Researcher: The target is a DNA-binding protein from Pseudomonas, possibly a single domain of it: MSKKITYEELMGLIAEAAVNHQQAETQRNSLRRELNALYKTYFTAYGHPYPNEPRKRIDPEDERFSGVLRFTDAAFQRWLAARYLTTSTKRKMRTLIQRLERSL

The starting nanobody, numbered sequentially along its chain, is: QLQLVESGGGLVQPGGSLRLSCEASGFTLRFYITGWYRQAPGKQRELVAFITLLGGTLYADSVKGRFTISRDNAKNTVYLQMNSLRPEDTAIYYCAKEDRDFDPGSDDRKLYWGKGTPVTVSS

Backbone model:
């Protein structure tokens, strides 16, 4: 038995999905700012391992970065979870909008 | 230089199980975010699961409780145990490595991909 969704029901689902996506995006951005601040805190306290190359990419296989990576790992995991949620909520919202477009 | 080689895919009936393997060469896998993505026909590639340096894991909602990611550091290999498989799990499964960087503001990272291993769940 197929369920026929009304226009009003679909608009309600889209609105909920949009709010969820906005909240997820805000949380991801906040957690990224926290993560970036922790990198800065660590390097201020202990110095950058390559002071003549402050733009050098963090290489996880380089033992000189192991301290900052361990210091920031919990915040990094929280940000990764928030990044996934942002992508997931965006995909759900996009799918619902596409369903609306096909019904018009 | 860098390689990710997936294996273990195949044809399986609904309710069945498969174990995917991804062997890495050219880098030490445990130092990176590594995991599994999948792409069904006509759809965009999506995250399935990943594992981090300290062993933190994340799963897509659609696979929680059914799939388990694990890592064998001695073999430089990451695994995906897939149980209770459903037809909607049908996809090409890709092993991926994500570089960790310091660059503020970026929410997309460069992903390095394997060739993929196809999984078909069909009765």

Modeller: Every structure and binding outcome here is computed, and none is measured.

Researcher: How does the nanobody fare with I33L in CDR1 and D103G in CDR3?

Modeller: The pair is predicted to strengthen binding and becomes the template, the design that carries forward. L33 keeps the target's L80 but loses F76, and the binder's F50 leaves L80. G103 retains the backbone hydrogen bond to the target's R32, which needs no side chain. These contacts don't explain the gain.

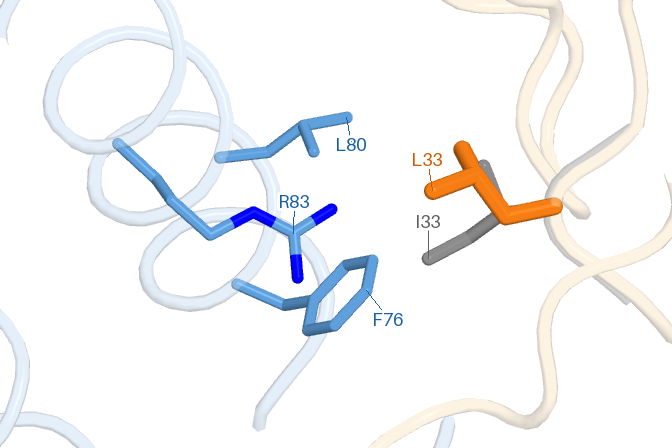
I33L is shown with the old side chain in gray, the new one in orange and target residues F76, L80 and R83 in blue. Dashes in these pictures mark polar contacts in a single prediction; the text follows the consensus of the predictions, so the two can differ.

Researcher: What about Y59P in CDR2 with F102L in CDR3?

Modeller: The calculation disfavors this candidate. Proline loses a faint contact with the target's Y84. Where F102 lies against the target's I58, P60 and L69, leucine reaches only I58. The ring may cover that nonpolar patch better, though proline could also strain the backbone.

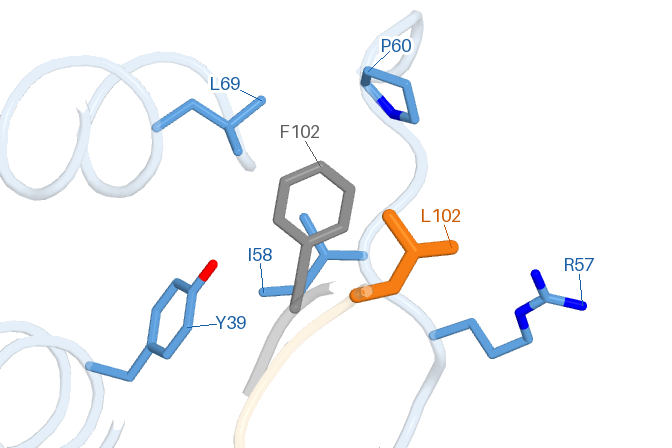
F102L is shown with target residues Y39, I58, P60 and L69.

Researcher: And Y32H in CDR1 with P104D in CDR3?

Modeller: Predicted affinity is about the same, so the template stays. Histidine, like tyrosine, rests on the target's P60 and E61 and hydrogen-bonds to E61. D104 exchanges contact with the target's N36 and Y39 for a salt bridge to R55. Elsewhere in CDR3, R100 gains hydrogen bonds while F102 and G103 lose contacts, so the changes may cancel.

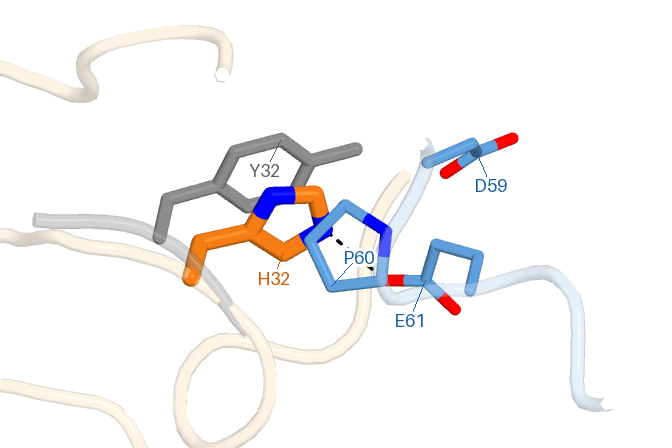
Y32H appears beside target residues D59, P60 and E61.

Researcher: What happens with R100G and S106D, both in CDR3?

Modeller: The predicted effect is neutral. Glycine gives up the target's F76, and D106 loses the backbone hydrogen bond to the target's R32. The binder's D101 may compensate by meeting the target's W79 and forming a salt bridge with R83.

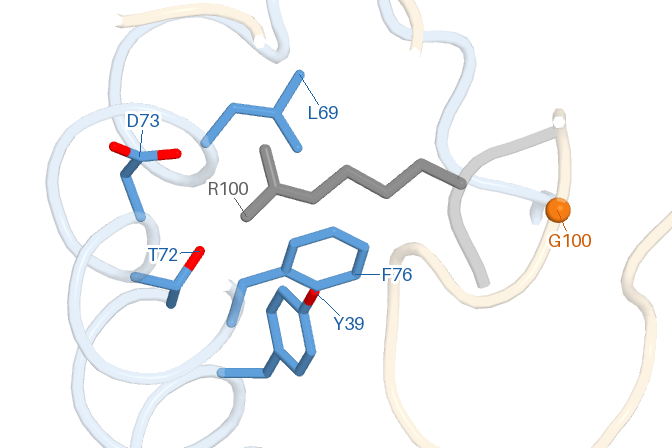
R100G is shown with target residues Y39, L69, D73 and F76.

Researcher: Does G103W alone change anything?

Modeller: Predicted affinity holds level. Tryptophan leans on the target's R55, but the backbone bond to R32 goes, and the binder's F102 leaves the target's P60. This loop position seems to accept bulk without profiting from it.

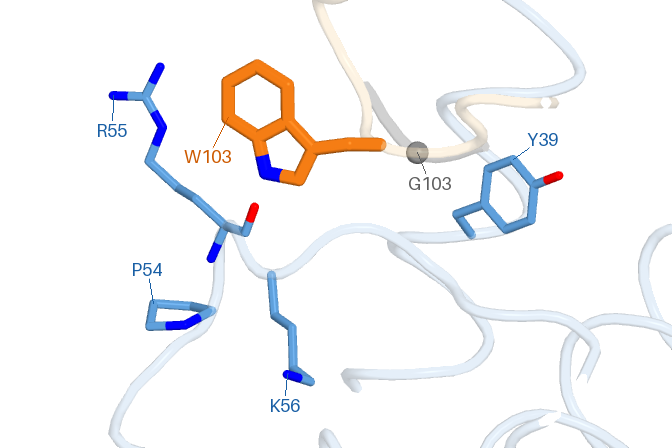
G103W appears with target residues Y39, P54, R55 and K56.

Researcher: How about T28D in CDR1 with L58H in CDR2?

Modeller: The predicted effect is negative, and the nanobody cannot be placed reliably. In the template, T28 hydrogen-bonds to the target's E61, and L58 covers the target's L80, A81 and Y84. An acid near E61 or a polar ring on that hydrophobic surface could each be unfavorable.

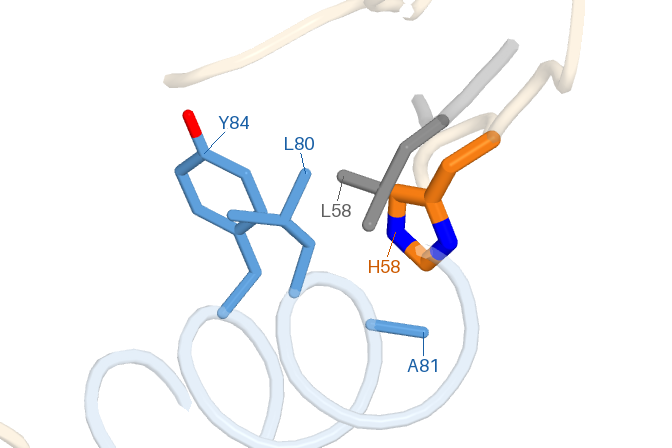
L58H is shown with target residues L80, A81 and Y84.

Researcher: What does G105H do in CDR3?

Modeller: The calculation has no clear preference, so it isn't kept. Glycine only grazes the target's N36, whereas histidine lies against its R55. As with G103W, reaching R55 brings no evident benefit.

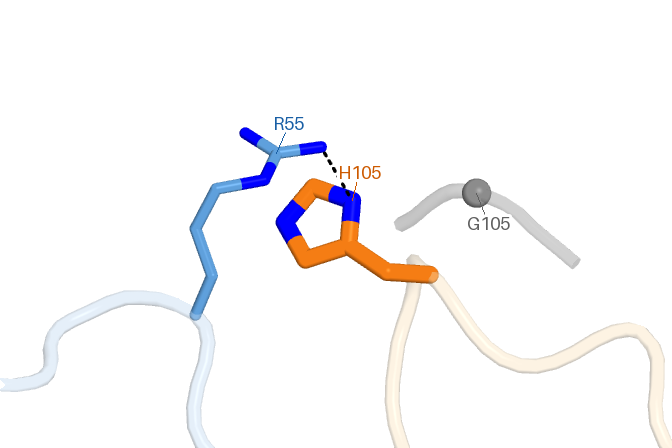
G105H appears beside target residue R55.

Researcher: Suppose CDR2 takes L54V and CDR3 takes R100S.

Modeller: That is predicted to weaken binding, and the pose is too uncertain to read. The template's L54 touches the target's D73, and its R100 touches the target's F76. Both side chains become shorter. Since the R100G candidate holds level, lost reach at 54 is a plausible cause, but it isn't isolated.

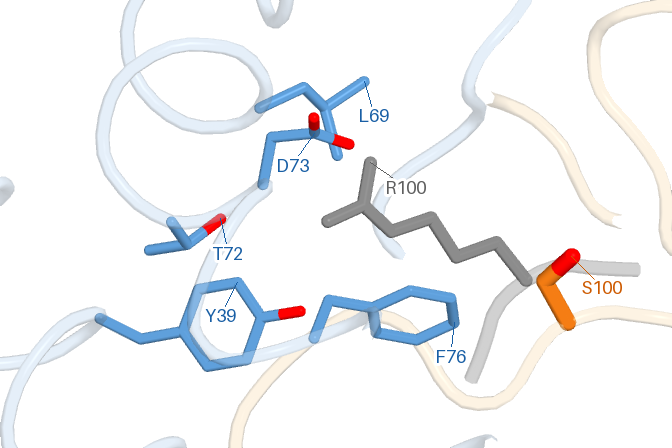
R100S is shown with target residues Y39, L69, D73 and F76.

Researcher: What comes of Y32Q with S106M?

Modeller: Predicted affinity decreases. Glutamine keeps the hydrogen bond to the target's E61 but loses the ring's packing against P60 and E61, while M106 preserves the backbone bond to the target's R32. Histidine is tolerated at 32, which suggests that a ring matters beyond the hydrogen bond.

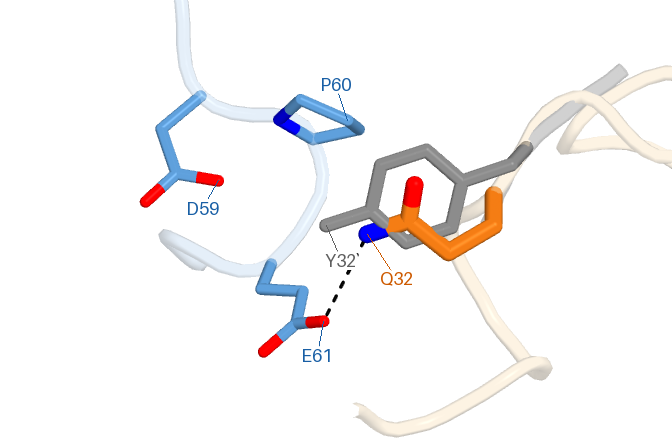
Y32Q appears with target residues D59, P60 and E61.

Researcher: And the single CDR3 substitution D101E?

Modeller: Predicted binding is essentially unchanged. Aspartate just brushes the target's F76, and the longer glutamate forms a salt bridge with its R57. Such a bridge may repay little more than the cost of taking both charges out of water.

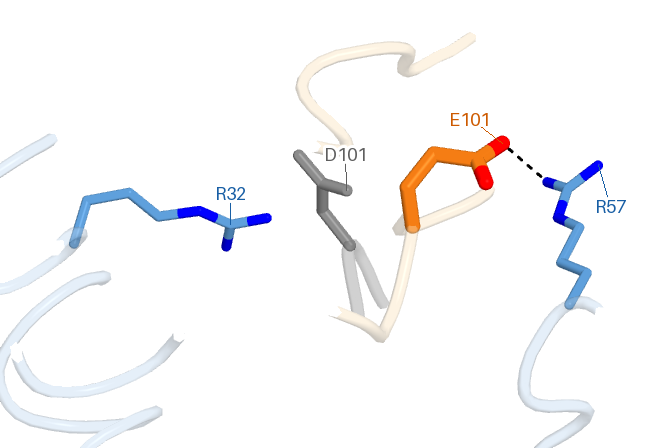
D101E is shown with target residues R32 and R57.

Researcher: How does L33S with G105T compare?

Modeller: It is disfavored by the calculation. Serine loses the target's L80 and only skims F76, while position 105 trades a marginal contact with the target's N36 for one with R55. The likelier cost is a small polar side chain facing a hydrophobic stretch of helix.

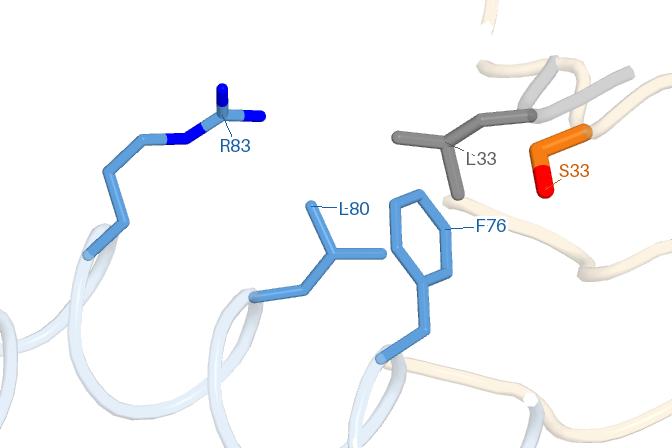
L33S appears with target residues F76, L80 and R83.

Researcher: What about two lysines, T28K and G103K?

Modeller: The predicted effect is negligible, and neither is kept. K28 loses the hydrogen bond to the target's E61 and forms no salt bridge in its place. K103 maintains the backbone bond to the target's R32. Threonine at 28 therefore looks dispensable.

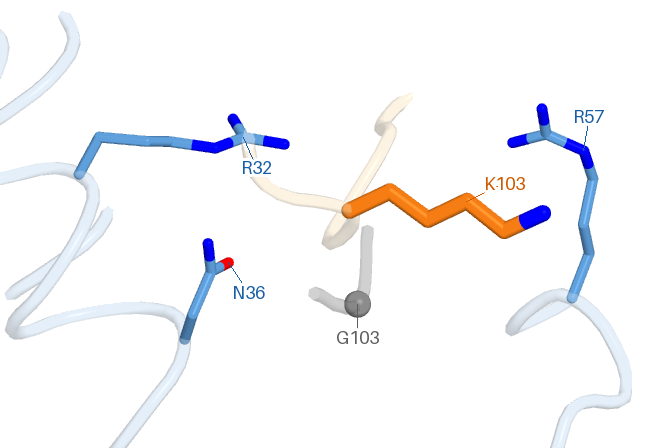
G103K is shown with target residues R32, N36 and R57, with the old binder laid onto the new pose.

Researcher: What is the outcome for F50E in CDR2 with E98W in CDR3?

Modeller: The predicted effect is strongly negative, with no dependable pose. Tryptophan cannot make the salt bridge that E98 forms with the target's R83. F50 only grazes R83 in the template, but it meets the target's L80 in several other candidates, so glutamate may put a charge beside a nonpolar surface. Either substitution could be responsible.

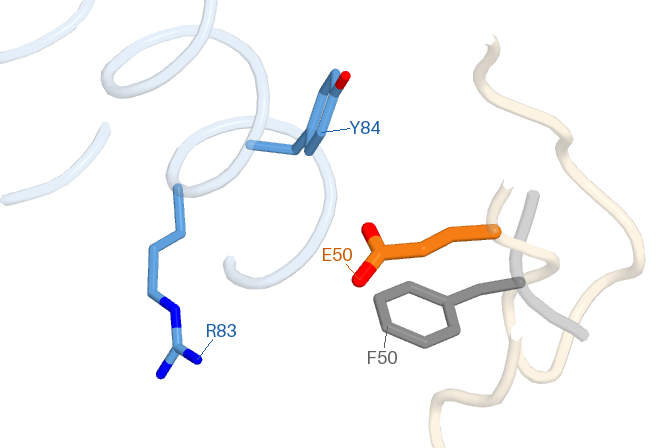
F50E appears with target residues R83 and Y84.

Researcher: And L54F on its own, in CDR2?

Modeller: Predicted affinity increases greatly, making this the template. Leucine touches only the target's D73, while phenylalanine adds L69 and R70 on the same helix. The flat ring probably covers both the nonpolar L69 and the hydrocarbon stretch of R70, and as a lone substitution it earns the credit.

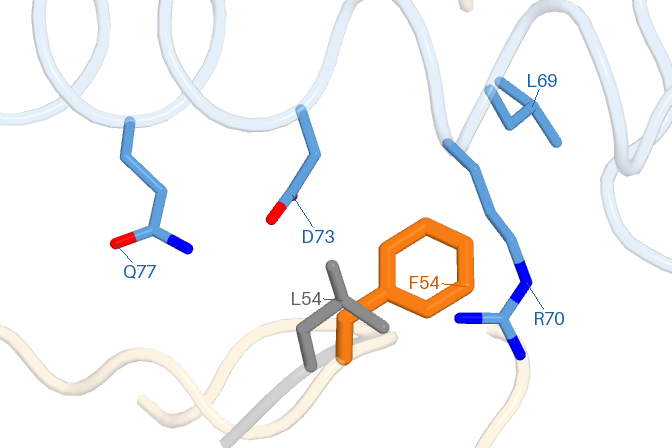
L54F is shown with target residues L69, R70, D73 and Q77.

Researcher: How about L58M with D107W in CDR3?

Modeller: The pair is predicted to weaken binding. Methionine keeps leucine's contacts with the target's L80, A81 and Y84. W107 meets the target's R57 but gives up a salt bridge to R32, which also loses its hydrogen bond to the binder's S106 backbone. Those polar losses seem the likelier cause.

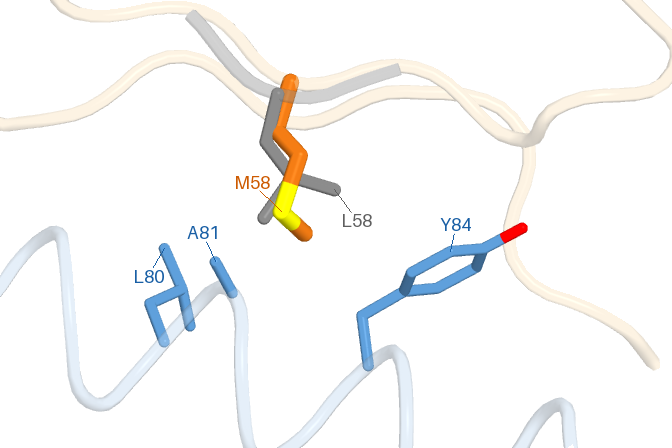
L58M appears with target residues L80, A81 and Y84.

Researcher: What happens with L33I and, in CDR3, D108S?

Modeller: The calculation favors them, and both enter the template. Isoleucine touches the target's F76 and L80, as leucine does once the binder carries F54, and neither residue at 108 makes a lasting contact. The gain may be indirect: the binder's T52 gains a hydrogen bond to the target's Q77, and its D107 meets the target's W79.

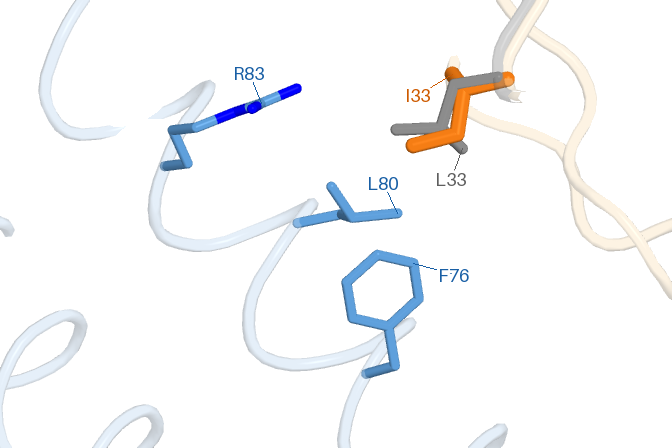
L33I is shown with target residues F76, L80 and R83.

Researcher: And Y32R with T52N in CDR2?

Modeller: Predicted affinity decreases. Arginine forms a salt bridge with the target's E61 but loses the packing against P60 and E61, again suggesting that a ring suits this spot. N52 still bonds to the target's Q77. Farther off, the binder's I33 leaves the target's L80, and framework residues A60 and D61 leave Y84.

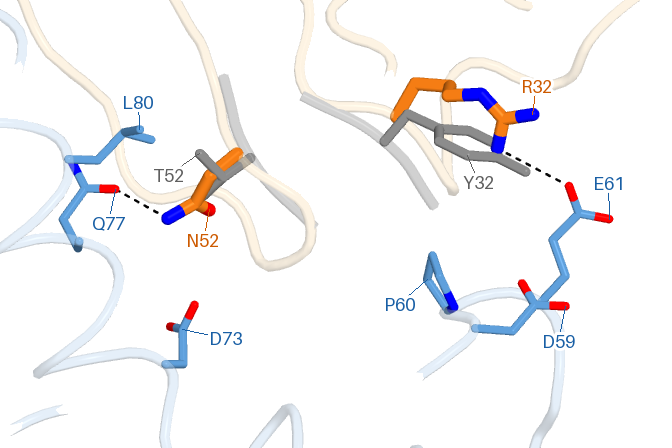
Y32R and T52N appear with target residues P60, E61, D73 and Q77.

Researcher: What about F54W with G103R?

Modeller: That candidate is strongly disfavored by the calculation. Tryptophan sits against the target's D73 and Q77, abandoning L69 and R70, perhaps because it is too large for phenylalanine's site. R103 lies along the target's basic R55, K56 and R57, where repulsion could add to the cost.

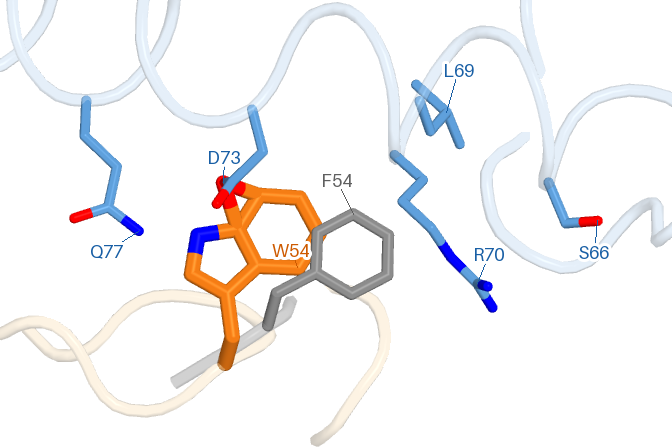
F54W is shown with target residues L69, R70, D73 and Q77.

Researcher: How does L58Y fare?

Modeller: It is predicted to weaken binding sharply. Tyrosine keeps the target's A81 but loses Y84, which parts from the binder's A60 and D61 and meets the binder's Y37 instead. The bond from the binder's T52 to the target's Q77 also goes. The ring seems too bulky for leucine's place.

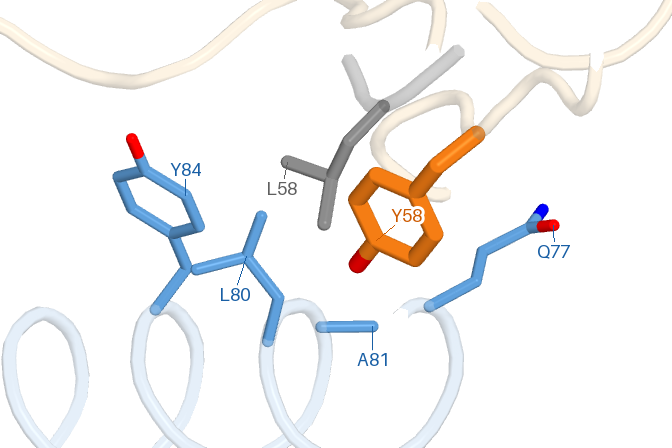
L58Y appears with target residues Q77, L80, A81 and Y84.

Researcher: Which design ranks highest overall?

Modeller: The template carrying L54F, D103G and D108S, with isoleucine back at 33. The calculation favors it far above the start, and its interface is confidently predicted. Its sequence is: QLQLVESGGGLVQPGGSLRLSCEASGFTLRFYITGWYRQAPGKQRELVAFITLFGGTLYADSVKGRFTISRDNAKNTVYLQMNSLRPEDTAIYYCAKEDRDFGPGSDSRKLYWGKGTPVTVSS

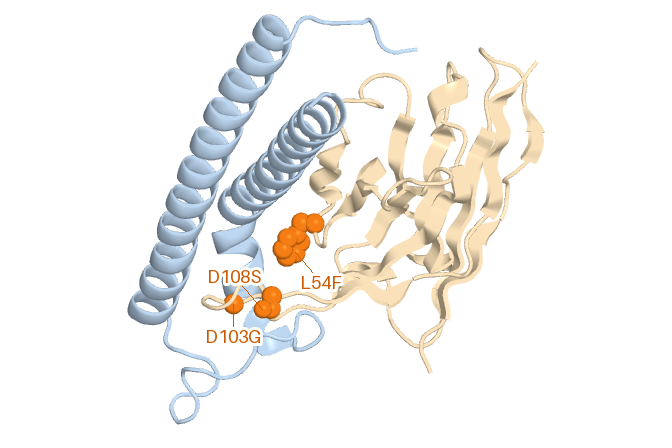
The final complex shows the target in pale blue and the binder in pale orange, with side chains that differ from the start as orange spheres.

Researcher: What does this target want from a binder?

Modeller: The predictions favor well-sized hydrophobic side chains along the target's helical face: phenylalanine at 54 against L69, R70 and D73, isoleucine or leucine at 33 against F76 and L80, and leucine at 58 against A81 and Y84. Rings at binder positions 32 and 102 appear to suit the target's loop from I58 to E61. Acids at 98 and 107 pair with the target's R83 and R32.

The predictions disfavor tyrosine at 58 and, in paired substitutions, valine or tryptophan at 54, serine at 33, and loss of those rings or acids. New CDR3 contacts with the target's R55 or R57 bring no predicted gain on their own.